Designing an antibody Fv against an Aspergillus Ecp2 domain protein

The target was an Ecp2 effector protein domain-containing protein from Aspergillus, and the sequence used may represent a single domain. Its binding site combined a surface of strands with neighbouring loops.

Target sequence: MRVNTVISSIAMLTTAVSGHSVNCWGKALHPDFHTLRQALGAVENGPDSAKADANSCTKVFCGRDMSIRYCNEGDKTRTMPMQNIMDSVKVIAHDCKTEYDGETVAGGVVDHPDHWSVVVQTEDDDCGYYGWDEYPLADL

Starting Fv: VH: QVQLVQSGAEVKKPGASVKVSCKASGYMSFKYAIHWVRQAPGQGLEWMGYILLGTELKKYNEKFRGKATMTSDTSASTAYMELSSLRSDDTAVYYCARSDMSNLAMDYWGQGTTVTVSS VL: DIVMTQSPSTLSASVGDRVTITCKASQDISNDLAWYQQKPGKAPKLLISDATSLESGVPSRFSGSGSGTEFTLTISSLQPDDFATYFCQQNYHEPFTFGQGTKLEIK

In silico complex, binder last:
Amino acid sequence: MRVNTVISSIAMLTTAVSGHSVNCWGKALHPDFHTLRQALGAVENGPDSAKADANSCTKVFCGRDMSIRYCNEGDKTRTMPMQNIMDSVKVIAHDCKTEYDGETVAGGVVDHPDHWSVVVQTEDDDCGYYGWDEYPLADL
Amino acid sequence: QVQLVQSGAEVKKPGASVKVSCKASGYMSFKYAIHWVRQAPGQGLEWMGYILLGTELKKYNEKFRGKATMTSDTSASTAYMELSSLRSDDTAVYYCARSDMSNLAMDYWGQGTTVTVSS
Amino acid sequence: DIVMTQSPSTLSASVGDRVTITCKASQDISNDLAWYQQKPGKAPKLLISDATSLESGVPSRFSGSGSGTEFTLTISSLQPDDFATYFCQQNYHEPFTFGQGTKLEIK
């Protein structure tokens, strides 16, 4: 039984989680919380996994002035179940939620000890994604 | 120890372009931003923007959009800033500086690159 | 853009003096403020982040205070090595603007 799978599928009240760490970025880099919920809703309805080459990132969402990236910090190409990426986004949304100019925002990075991370931040490139608001909002 | 080493001084004529490099050594992570800051002679500091090394994620001070183009080369651990259509008032020292993304304060700075634009 | 206004523009003081430099923001920036020291011909050096957090290796005679719109850098007992120009910078809202600088001259 993999620790990631158990933690992701079932809330374990007493189980020590892997040693992930969260760094909330400066507030100016936090996407709007409503937009983050929309982005996560789109990701939930997208591909089941994401692939990144060694020491590189791939965008799993990009649009509405924000992005979500899966980053592979290992030495080989790695495919990550999208559920693991979404769980990391939810950690950022929970731990880094704050107020900025009267709006609720959240952003930052979750680092995992097995050499991968998830990054949520504002993005100047709109990436051409305009249809993602068609999905149900994620429950955060 | 993190070090940022910039390319050497440049003398250019008006209308030319210049590309300044900033090589990070000793520690590399795409979770750090490389900022560009300019200082005209006898003047204060101006924030130009940042790039996230290895991802091409960028933020520009709108004052410099169109003048400055930031890029990176992850395999060389190097950030670049190109200044186009140089004018005499582009004469300045250009610094690169690193911040982690948590508080955006610039904790390590390059030595600066002097760009002189003269007729 | 958020305007950062430092005062005074130039300050003369003697070794051993307590020195205070003020930085005022044109809007509330929470505690998202850094202080830098720059000596002639050198790159700036980070002293303080998040308004009050002393950077590793910076002497304890340096301290920062304030939040919102008014911030202060204090040097409790001025040393000869403290001759420099000091800049504040906000990182609350892009562009991340600097104050105009305060030149500290040692008598």

All structures and outcomes below came from computational prediction, not measurement, and real binding may differ. Binder residues carry H: (heavy chain) or L: (light chain), target residues have no prefix, and numbering runs sequentially along each chain.

1. The first candidate, L:Y92V in CDR-L3, sharply decreased predicted affinity. The tyrosine had rested against Y100 and D101 and hydrogen-bonded to both. Valine may have been too short to replace it, but this candidate could not be placed reliably on the target, so the cause was uncertain.

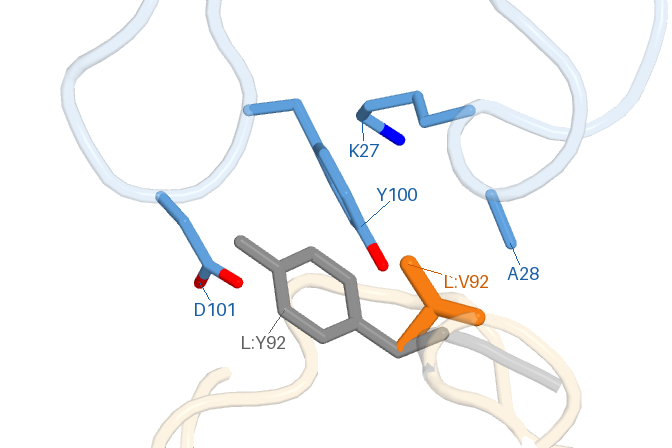
L:Y92V laid onto the earlier pose, with the old side chain gray, the new one orange, and target residues K27, A28, Y100 and D101 blue. Each close-up shows one of several predicted models, with close polar atoms joined by dashes; the text follows the consensus of the predictions, so the two can differ.

2. With L:Y92R, predicted affinity decreased relative to the starting design. Arginine kept the Y100 contacts and formed a salt bridge with D101, but the binder shifted, separating H:K59 from T122 and breaking the H:K31 salt bridge to E73. Those losses may have outweighed the new charge pair.

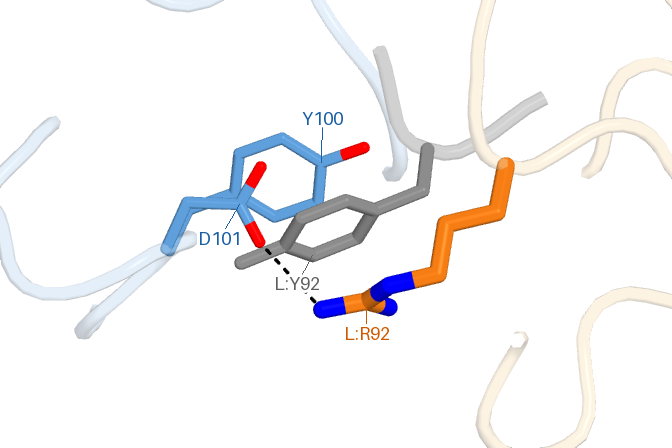
L:Y92R beside Y100 and D101.

3. H:M101Q in CDR-H3 left predicted affinity about the same. Methionine had lain against W25 and L29, whereas glutamine touched N23 and made a backbone hydrogen bond to W25. The pose moved, with gains and losses apparently balancing, and the substitution was not kept.

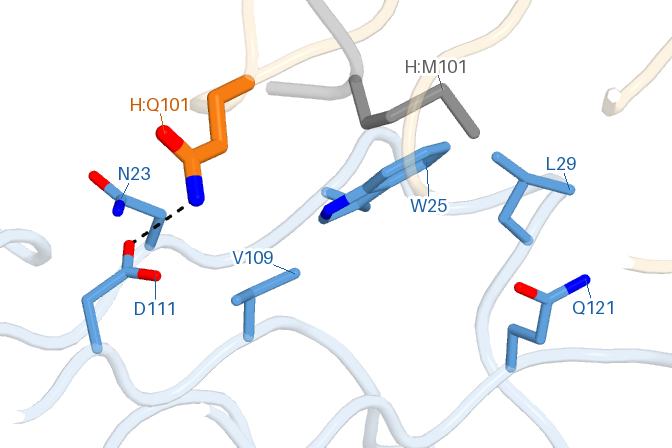
H:M101Q with nearby target residues, including N23, W25 and L29.

4. L:D32W in CDR-L1 caused a large decrease in predicted affinity. The aspartate had formed a salt bridge with K27, and with tryptophan no dependable pose emerged. Lost charge, added bulk or both could have been responsible.

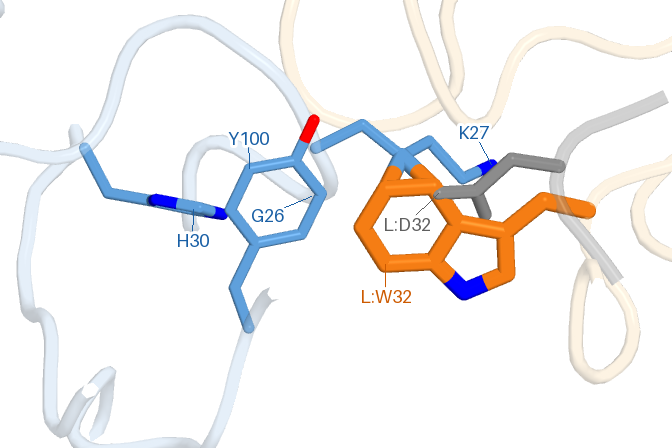
L:D32W near G26, K27, H30 and Y100 of the target.

5. H:L57T in CDR-H2 increased predicted affinity. Leucine had pressed against the polar R69, Q121 and E123, while threonine hydrogen-bonded to Q121 and touched L29. As the binder resettled, H:T55 also bonded to Q121 and H:L52 reached W25, although H:K31 lost its salt bridges to E73 and D111. A small hydroxyl side chain probably suited this polar patch better. This became the best design so far.

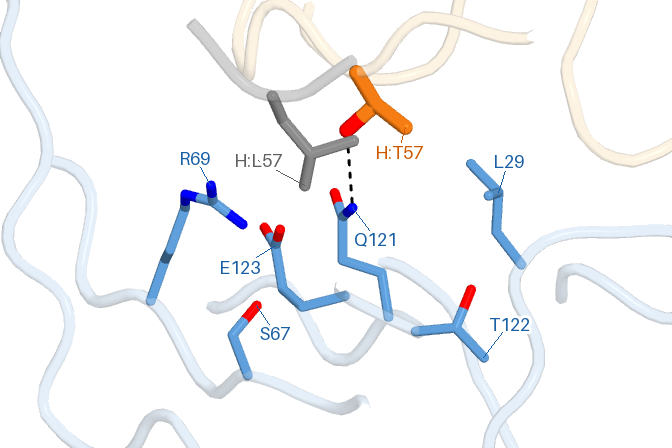
H:L57T among target residues including L29, R69, Q121 and E123.

6. Added to that design, H:M101W decreased predicted affinity. Tryptophan stayed on W25 and reached N23 and V109, but left L29. The pose shifted, breaking the H:T55 bond to Q121 and the H:T57 contact with L29, which suggested that the large ring fitted at the expense of CDR-H2.

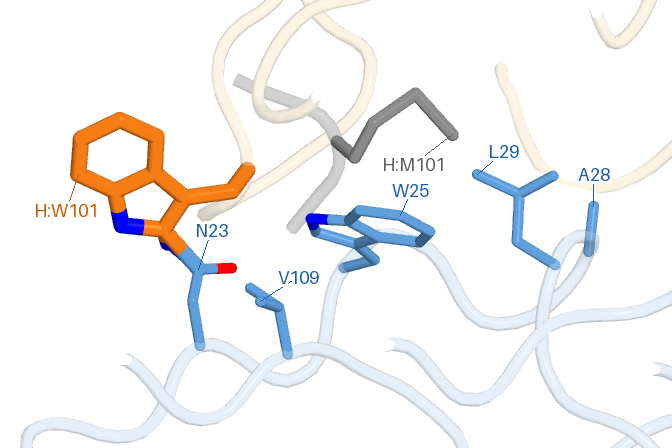
H:M101W with N23, W25, A28, L29 and V109.

7. After L:S30D in CDR-L1, predicted affinity was essentially unchanged. Neither serine nor aspartate engaged the target consistently, so the added charge apparently found no partner. Serine stayed.

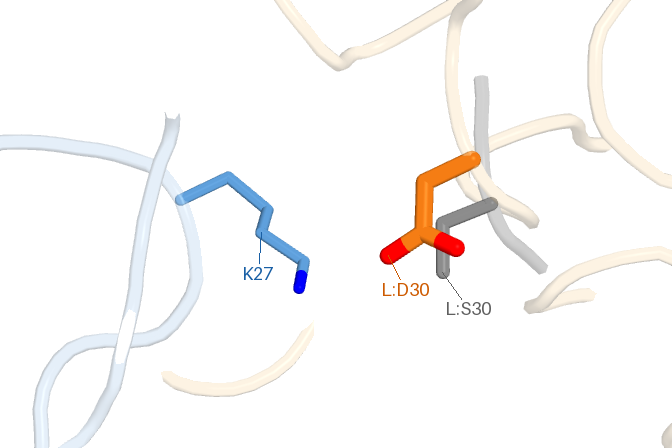
L:S30D shown with K27.

8. L:Y92R, now made alongside H:L57T, increased predicted affinity. In this pose the tyrosine had retained only a backbone hydrogen bond to Y100. Arginine lay against Y100 and formed a salt bridge with D101, while H:F30 gained contact with V109 and V119. Compared with candidate 2, there was probably less to lose, and the binder stayed in place: a substitution's value can depend on its background. It was carried forward.

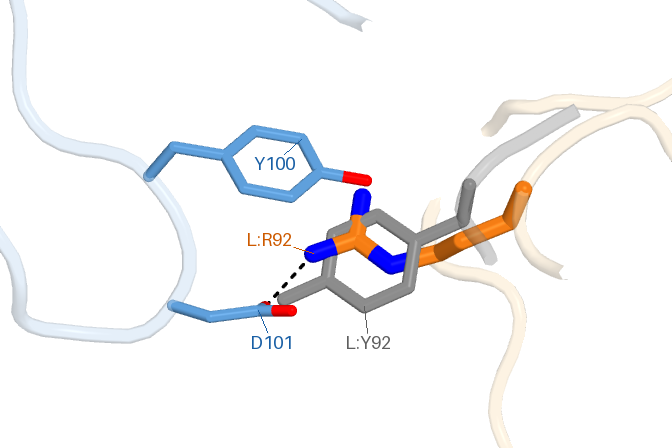
L:Y92R with target residues Y100 and D101.

9. H:Y27H in CDR-H1 made no appreciable difference to predicted affinity and was dropped. Neither ring had a lasting contact with the target.

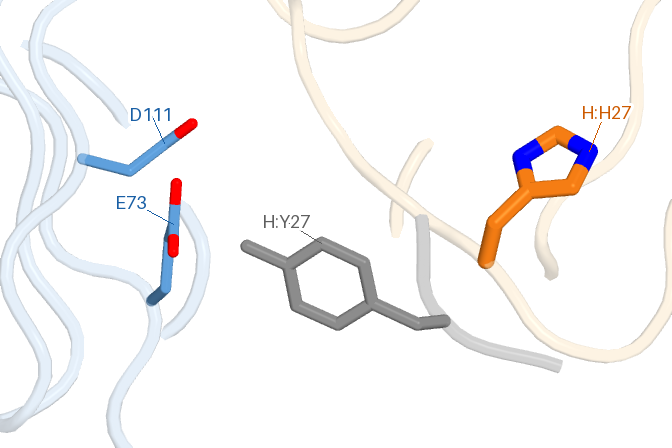
H:Y27H shown with E73 and D111.

10. With H:T55I in CDR-H2, predicted affinity held roughly steady. Isoleucine still touched R69 but gave up the packing and hydrogen bond with Q121. That bond therefore seemed dispensable, though threonine was retained.

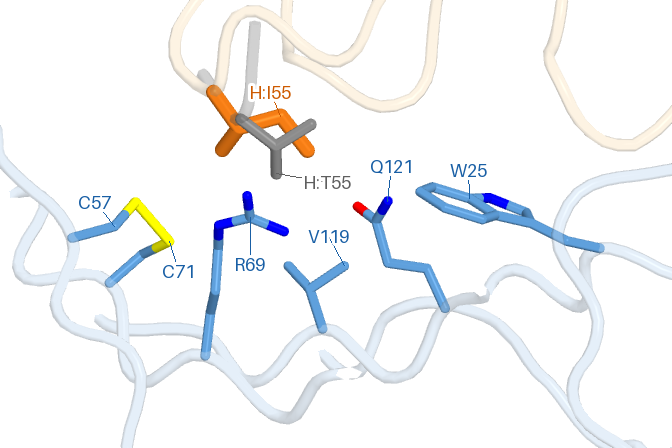
H:T55I among target residues including R69, V119 and Q121.

11. H:Y27K left predicted affinity much as it was. Unlike tyrosine, lysine hydrogen-bonded to the backbone of E73, but H:F30 lost touch with V109. The changes may have cancelled, and the candidate was set aside.

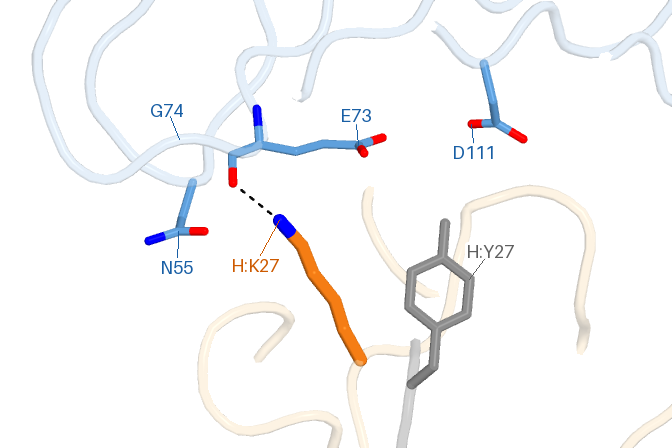
H:Y27K near N55, E73, G74 and D111.

12. H:D100H in CDR-H3 brought a decrease in predicted affinity. Aspartate had hydrogen-bonded to N23, whereas histidine merely leaned on it, and H:F30 slipped off V109. The compact carboxylate was probably a better partner for the asparagine amide.

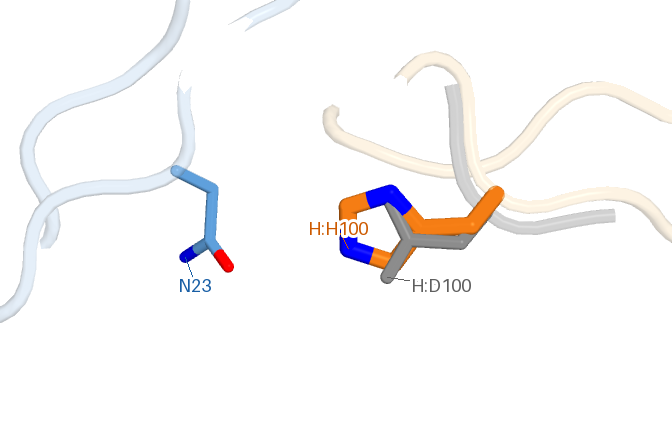
H:D100H beside N23.

13. When L:R92G was introduced, predicted affinity decreased. Glycine made a backbone hydrogen bond to Y100 but had no side chain to cover that ring or pair with D101. Backbone contact alone appeared to be a poor replacement.

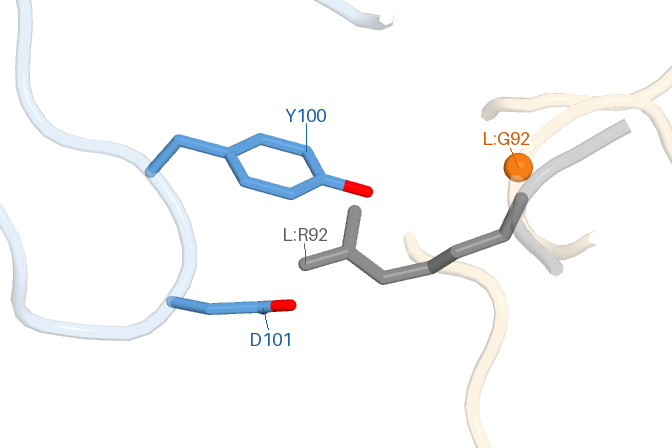
L:R92G beside Y100 and D101.

14. H:K31H in CDR-H1 produced an increase in predicted affinity. Lysine had by then touched only N23, while histidine nestled against C71, V109 and V119 and hydrogen-bonded to S117. Its neighbour H:F30 gave up C57, V109 and V119 and met N55. A ring with polar nitrogens plausibly suited this hydrophobic patch edged by a hydroxyl. The substitution joined the best design so far.

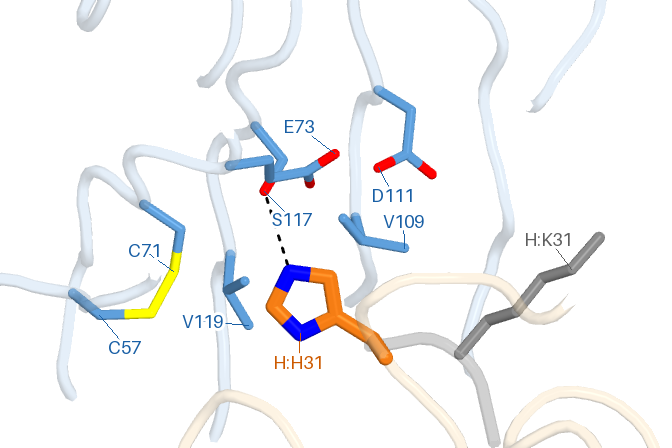
H:K31H among target residues including C71, V109, S117 and V119.

15. H:L52N in CDR-H2 decreased predicted affinity. Leucine had sat against W25, but asparagine only grazed W25 and Q121. H:H31 also lost V119, and H:D100 its bond to N23. The tryptophan ring seemed to prefer a nonpolar neighbour here.

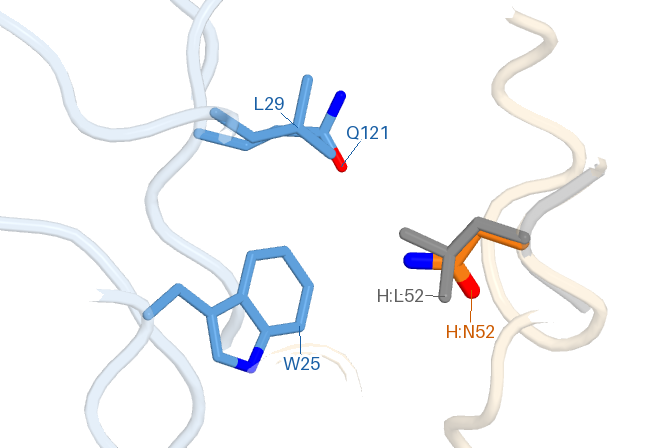
H:L52N with W25, L29 and Q121.

16. With L:R92F, predicted affinity decreased. Phenylalanine preserved the packing and the backbone hydrogen bond that arginine now made with Y100, and it touched D101, but could form no salt bridge. This pointed to charge as arginine's advantage in this pose.

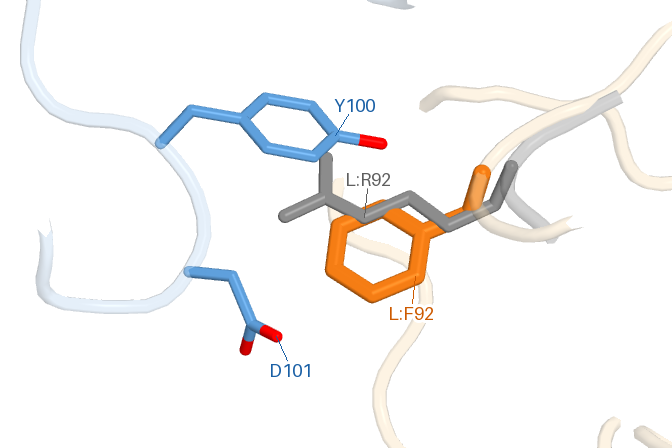
L:R92F beside Y100 and D101.

17. L:N91Q in CDR-L3 had no clear effect on predicted affinity and was not kept. Asparagine had only brushed K27, and glutamine made no persistent contact, so little seemed to be at stake.

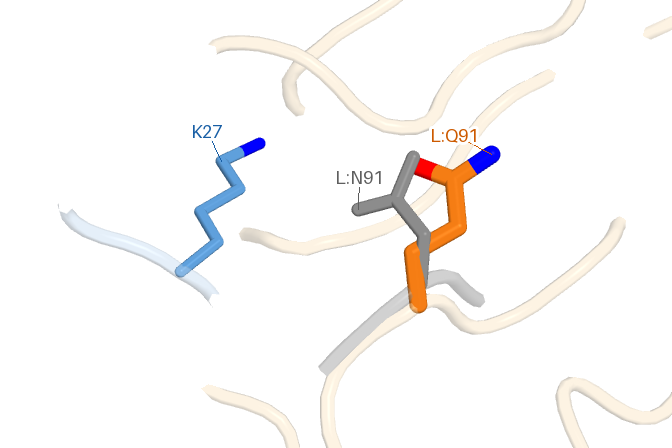
L:N91Q shown with K27.

The best design overall was candidate 14, carrying H:K31H + H:L57T + L:Y92R. Its predicted affinity was far higher than that of the starting Fv, and its interface was modelled with confidence.

Final Fv: VH: QVQLVQSGAEVKKPGASVKVSCKASGYMSFHYAIHWVRQAPGQGLEWMGYILLGTETKKYNEKFRGKATMTSDTSASTAYMELSSLRSDDTAVYYCARSDMSNLAMDYWGQGTTVTVSS VL: DIVMTQSPSTLSASVGDRVTITCKASQDISNDLAWYQQKPGKAPKLLISDATSLESGVPSRFSGSGSGTEFTLTISSLQPDDFATYFCQQNRHEPFTFGQGTKLEIK

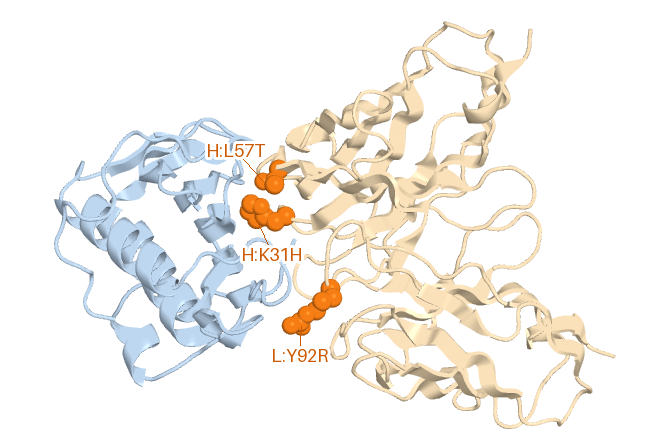
The final complex, with the target pale blue, the binder pale orange and the side chains that differ from the start as orange spheres.

On the target's strands, the predictions favored a ring able to hydrogen-bond at H:31, facing C71, V109, S117 and V119, a small polar residue at H:57 for Q121, and aspartate at H:100 for N23. Near W25 and L29, they favored nonpolar leucine at H:52 and a flexible side chain of moderate size at H:101, where methionine and glutamine fared alike. In the light chain they favored complementary charges: aspartate at L:32 for K27, and arginine at L:92 for Y100 and D101, the latter only once H:L57T was present. H:F30 on C71, H:K59 paired with D124 and L:D50 paired with K27 also lined the final interface, but were never varied.

The predictions disfavored tryptophan at L:32 or H:101, asparagine at H:52, histidine at H:100, and valine, glycine or phenylalanine at L:92. The substitutions tried at H:27, H:55, L:30 and L:91 made little predicted difference.